Engineer: The target is the PDZ domain of syntrophin-1 from Caenorhabditis elegans.

Its sequence is: TVRVVKYDGNGLGISIKGGRDNNMPIVISKIFKGMAADQAGELFLDDVIISVNGENLLDASHEEAVRALKRAGRVVDLQVQYRR

The starting minibinder, 93 residues long, is: MPAEEKLFQEVLAQVRKLVGANYGDRLKVSEEELRRLAKLIKDAGIIIQKEPGLRPRLAEEAKKNVPEPLAPVVQDVIDDFMEFLADPGAEFV

Where does it sit on the target?

Analyst: All structures and binding outcomes here are computed from modelled complexes, not measured. The binder's tail pairs with the target strand carrying Ile14 and Ile16, and its terminal Val93 rests against target Ile14, Val66, Leu69 and Lys70. Binder helices 1 and 4 cover the neighbouring surface, where the target's nonpolar Phe32 and Met35 lie beside Lys30 and Lys33.

Engineer: Taking the start as the current lead, is it correct to say that F92H outperforms it?

Analyst: Incorrect; it is predicted to underperform. In the binder's tail, Phe92 lies against target Gly13, Phe32 and Met35, while the histidine variant has no reliable placement. A smaller, more polar ring probably suits that greasy patch poorly.

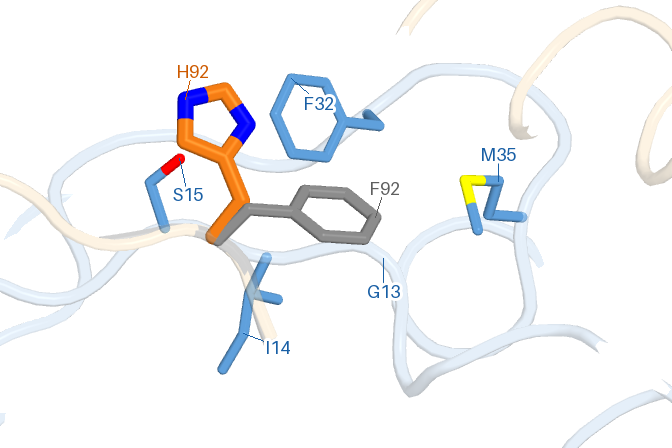
F92H is shown near target Gly13, Phe32 and Met35, with the old side chain gray, the new one orange and target residues blue. The close-ups each come from a single predicted structure, whose polar contacts are dashed; the text goes by what most predictions agree on, which may be fewer bonds.

Engineer: What do K17R, A21L and A90G together do to binding?

Analyst: They weaken predicted binding. In helix 1, binder Lys17 touches target Asn10, and Ala21 grazes Asn10 and Gly34. In the tail, Ala90 meets the target's own Lys17. The variant's position is uncertain, and no single mutation can be blamed.

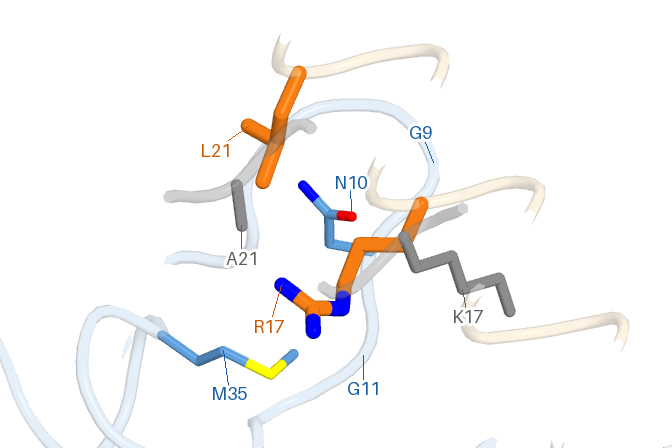
K17R and A21L are shown near target Asn10 and Met35.

Engineer: Does L18K bind more tightly than the current lead?

Analyst: No, less tightly, by prediction. Leu18 in binder helix 1 leans on target Phe32 and Met35. Lysine leaves no dependable arrangement, plausibly because it brings a charge to a nonpolar contact.

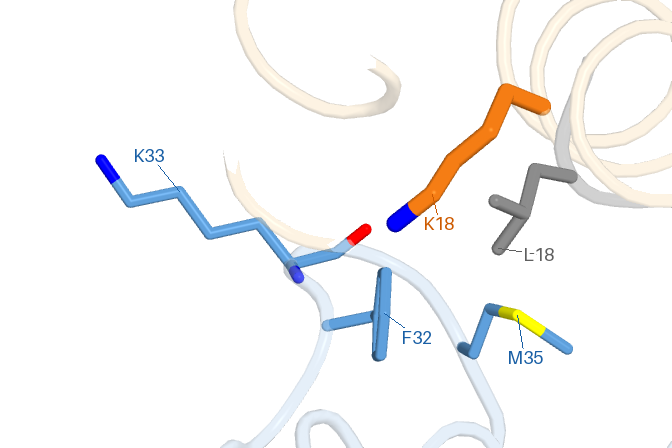
L18K is laid onto the earlier design's pose beside target Phe32, Lys33 and Met35.

Engineer: Is it correct that A90T outperforms the current lead?

Analyst: Incorrect; its modelled binding is weaker. Binder Ala90 sits against target Lys17, and with threonine the complex is unresolved. A branched side chain may crowd the tail where it approaches the target strand.

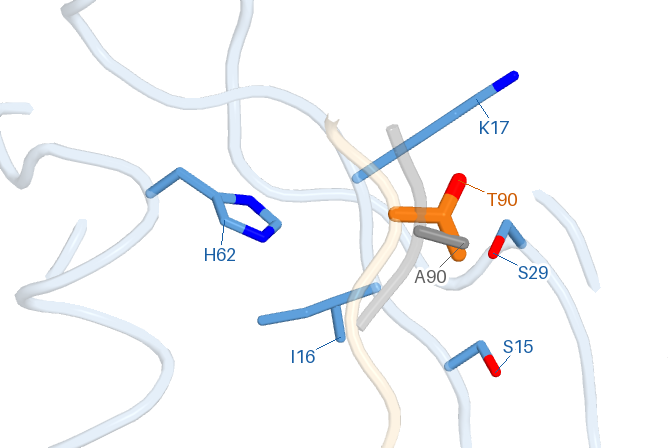
A90T is shown with target Ile16, Lys17 and His62.

Engineer: What do L18G, D76L and F92H do to binding?

Analyst: They are predicted to weaken it. Binder Leu18 and Phe92 both touch target Phe32 and Met35, while Asp76 in helix 4 forms a salt bridge with target Lys33. The new contacts cannot be trusted. F92H already loses alone, so this round says little about the other two.

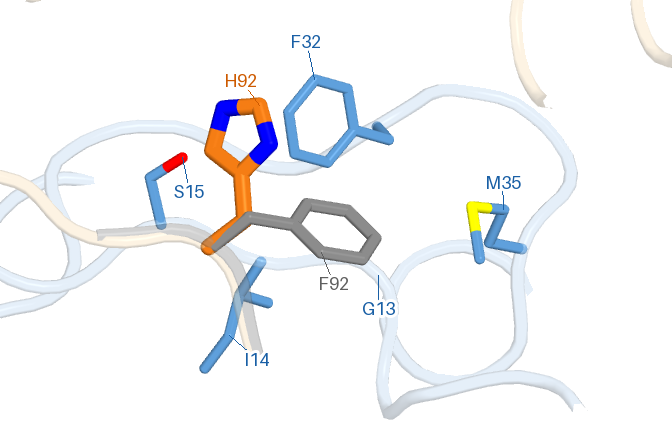
F92H is shown beside target Gly13, Phe32 and Met35.

Engineer: Does a variant with Q14H, L54K and F84Y bind more tightly?

Analyst: No, it is expected to bind less tightly, so the start remains the current lead. Binder Gln14 in helix 1 and Leu54 in helix 3 have no lasting target contact here, while Phe84 in helix 4 meets target Ser15 and Phe32. The variant has no clear placement, and the effects cannot be separated.

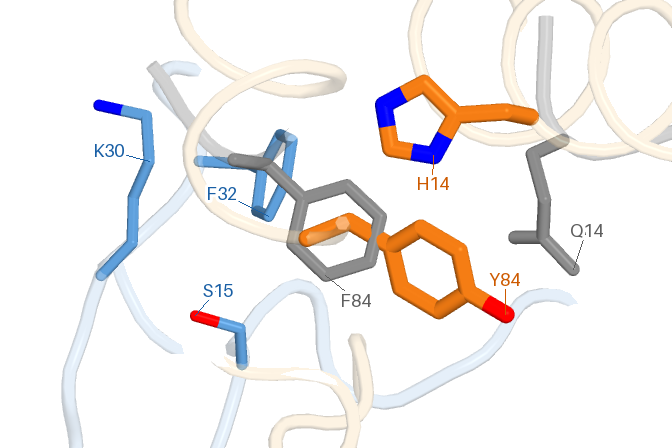
F84Y and Q14H are laid onto the earlier design's pose near target Ser15, Lys30 and Phe32.

Engineer: Is it correct to say that M82A outperforms the current lead?

Analyst: Correct; it is predicted to bind far better and becomes the current lead. Neither methionine nor alanine at this helix 4 position steadily touches the target. Elsewhere, binder Ala13, Lys17 and Leu18 gain contacts with target Asn10, Met35 and Lys33, respectively, while Phe92 loses target Gly13. Removing bulk may let the helices settle differently, an indirect effect.

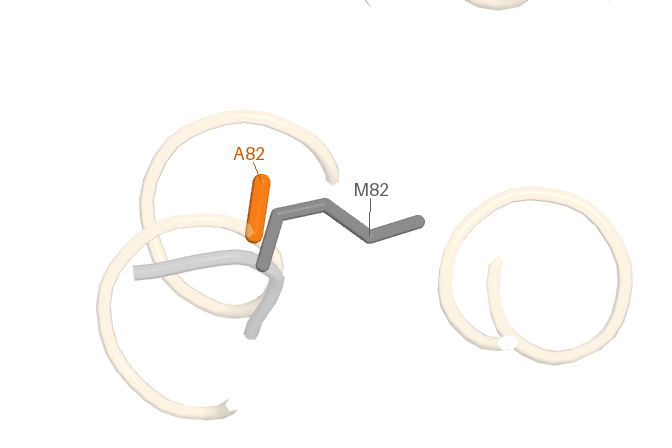
M82A is shown with no target residue close enough to draw.

Engineer: With Ala82 carried forward, what does D87N do?

Analyst: It greatly weakens predicted binding. Asp87, in the binder loop after helix 4, forms a salt bridge with target Lys17, and the variant finds no convincing fit. Asparagine is similar in size but neutral, which suggests the charge matters.

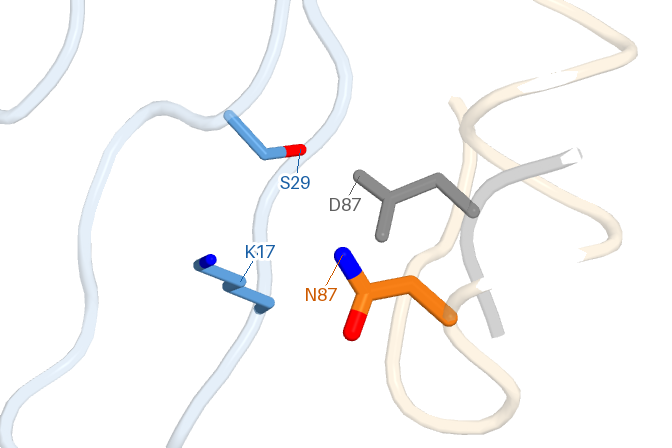
D87N is shown with target Lys17 and Ser29.

Engineer: Does F92Y bind more tightly than the current lead?

Analyst: No, about as tightly in the model, so Phe92 stays. Tyrosine keeps the contact with target Phe32 but loses Met35, and binder Glu91 loses its salt bridge to target Lys70. Set against histidine, this suggests a six-membered aromatic ring suits the position.

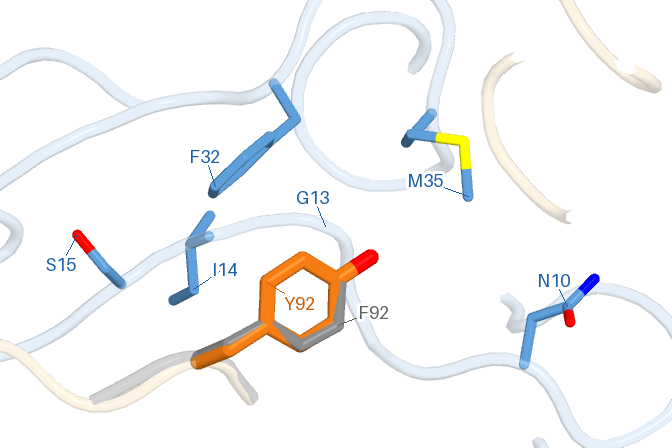
F92Y is shown near target Gly13, Phe32 and Met35.

Engineer: Is it correct that L18D, F84W and E91T together outperform the current lead?

Analyst: Incorrect; predicted binding is far weaker. Binder Leu18 now touches target Lys33, and Phe84 meets Ser15 and Phe32. Binder Glu91 pairs backbones with target Ile16, touches Val66 and bridges to Lys70. The variant cannot be placed reliably. Added charge at 18, bulk at 84 or a lost acid at 91 could each contribute.

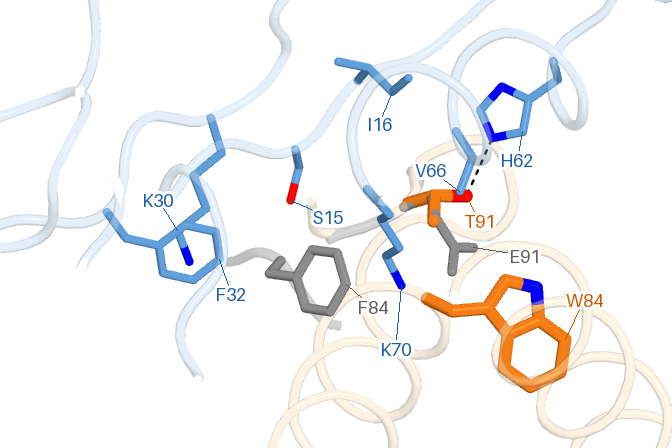
E91T and F84W are shown with target Ser15, Ile16, Phe32, Val66 and Lys70.

Engineer: What does Q14W do to binding?

Analyst: It sharply weakens computed binding. In the current lead, binder Gln14 lies against target Phe32 and Met35 and hydrogen-bonds to the Lys33 backbone. Tryptophan yields no trustworthy complex, probably because its large ring cannot fit there and reproduce that bond.

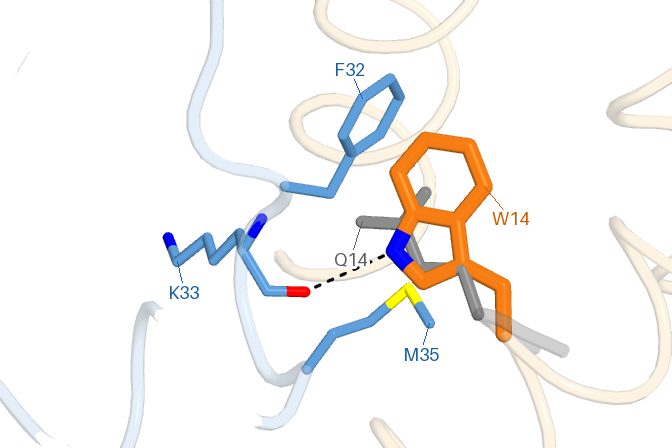
Q14W is shown with target Phe32, Lys33 and Met35.

Engineer: Does D76N bind more tightly?

Analyst: No, predicted binding is about level, and Asp76 stays. Asparagine still touches target Lys33 but gives up the salt bridge. That charge pair looks dispensable, although the same substitution is costly at binder position 87.

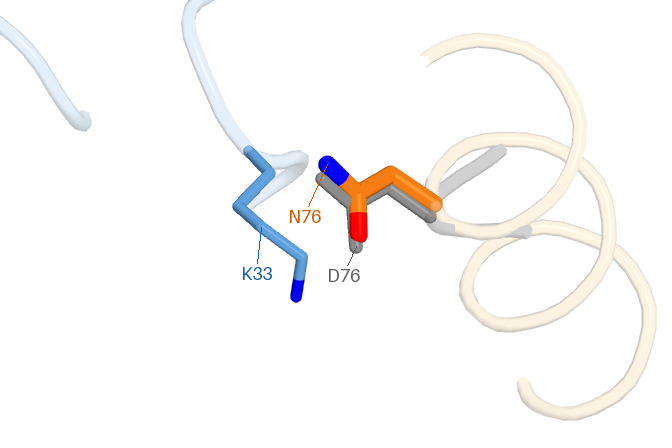
D76N is shown beside target Lys33.

Engineer: Is it correct to say that K17A outperforms the current lead?

Analyst: Correct; it is predicted to bind better and is kept. Binder Lys17 by now touches target Tyr7 and Met35, and alanine retains only Met35. The contacts do not explain the gain, though alanine favors helices and may fit more easily than a long, charged chain.

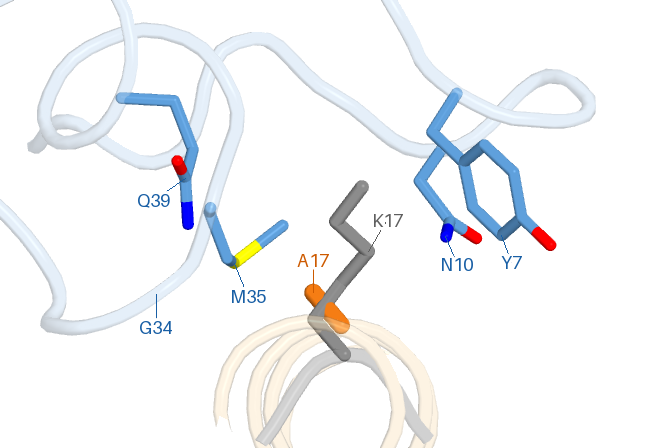
K17A is shown near target Tyr7, Asn10 and Met35.

Engineer: What does F84Y alone do to binding?

Analyst: Nothing notable; modelled binding holds steady, and Phe84 stays. Either ring meets target Ser15 and Phe32, so the hydroxyl seems tolerated. That points toward Q14H or L54K in the earlier combined loss, although the surrounding design has since changed.

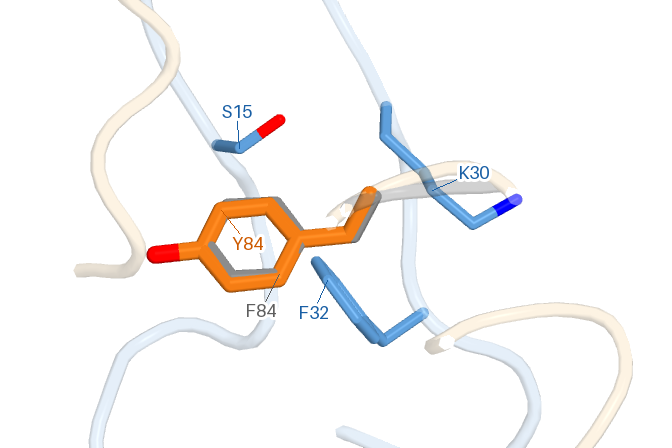
F84Y is shown with target Ser15, Lys30 and Phe32.

Engineer: Does a variant with M1S, G20R and N22Y bind more tightly?

Analyst: Yes, more tightly by prediction, and all three carry forward. None of the old residues steadily touches the target. In helix 1, Arg20 now lies against target Tyr7 and forms a salt bridge with Asp8, while Tyr22 brushes Lys33. Ser1, at the binder's beginning, has no regular contact. Arginine's reach and charge offer a plausible explanation, but this round does not isolate it.

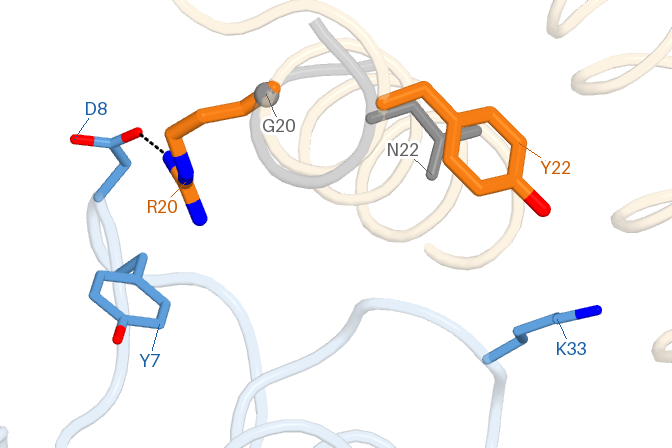
G20R and N22Y are shown with target Tyr7, Asp8 and Lys33.

Engineer: Is it correct that R16K, D80A and F81H outperform this new current lead?

Analyst: Incorrect; together they are predicted to underperform. In helix 4, replacing Asp80 removes a salt bridge to target Lys30 and a hydrogen bond to the Lys33 backbone, though Ala80 and His81 both keep contact with target Phe32. In helix 1, Lys16 loses arginine's faint touch on target Asn10. Binder Asp76 and Glu83 no longer nestle against target Lys33 and Lys30, while binder Ala17 gains Gly34 and Tyr22 hydrogen-bonds to Lys33. Losing Asp80 is a likely cause, but is not tested alone.

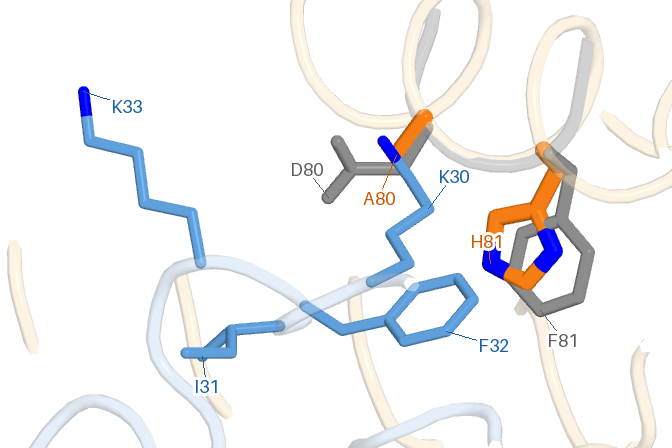
D80A and F81H are shown with target Lys30, Phe32 and Lys33.

Engineer: What does Y22R do to binding?

Analyst: Nothing notable; predicted binding holds steady, so Tyr22 stays. Tyrosine only skims target Lys33, and arginine makes no lasting contact, so little seems at stake. The salt bridge to Lys33 shifts from binder Asp76 to Asp80.

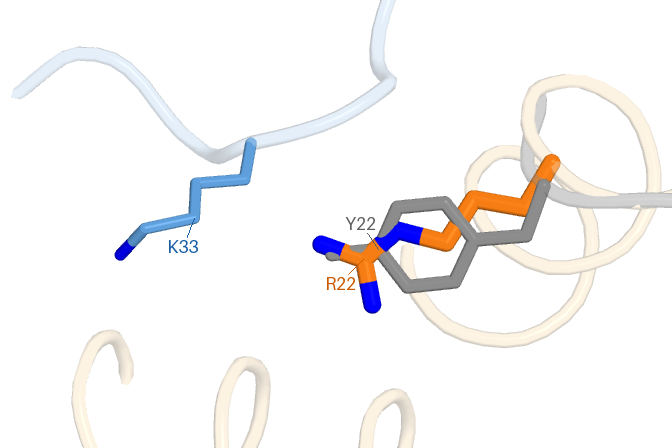
Y22R is shown near target Lys33.

Engineer: Which design is best overall?

Analyst: The one carrying M1S, K17A, G20R, N22Y and M82A. It is predicted to bind far better than the start, with a confidently modelled interface.

Its sequence is: SPAEEKLFQEVLAQVRALVRAYYGDRLKVSEEELRRLAKLIKDAGIIIQKEPGLRPRLAEEAKKNVPEPLAPVVQDVIDDFAEFLADPGAEFV

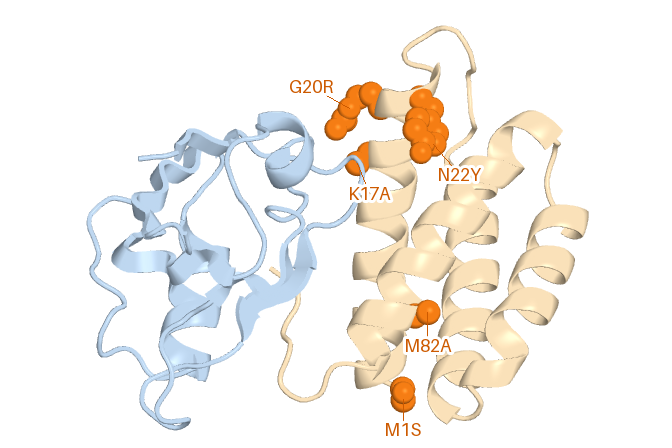
The final complex shows the target in pale blue and the binder in pale orange, with side chains that differ from the start as orange spheres.

Engineer: What does this target want from a binder?

Analyst: The predictions favor a tail that pairs with the target backbone and ends in a hydrophobic residue, here Val93, although that residue is never varied. Around target Phe32, they favor phenylalanine or tyrosine at binder positions 84 and 92, and a hydrogen-bonding glutamine at 14. Acids suit the target's lysines, most clearly Asp87 facing Lys17 and probably Asp80 facing Lys30, while position 76 can be neutral.

They also favor small alanines at binder positions 17 and 82, leucine at 18, and possibly arginine at 20 reaching target Asp8. They argue against histidine at 92, lysine at 18, tryptophan at 14, threonine at 90 and removing the charge at 87.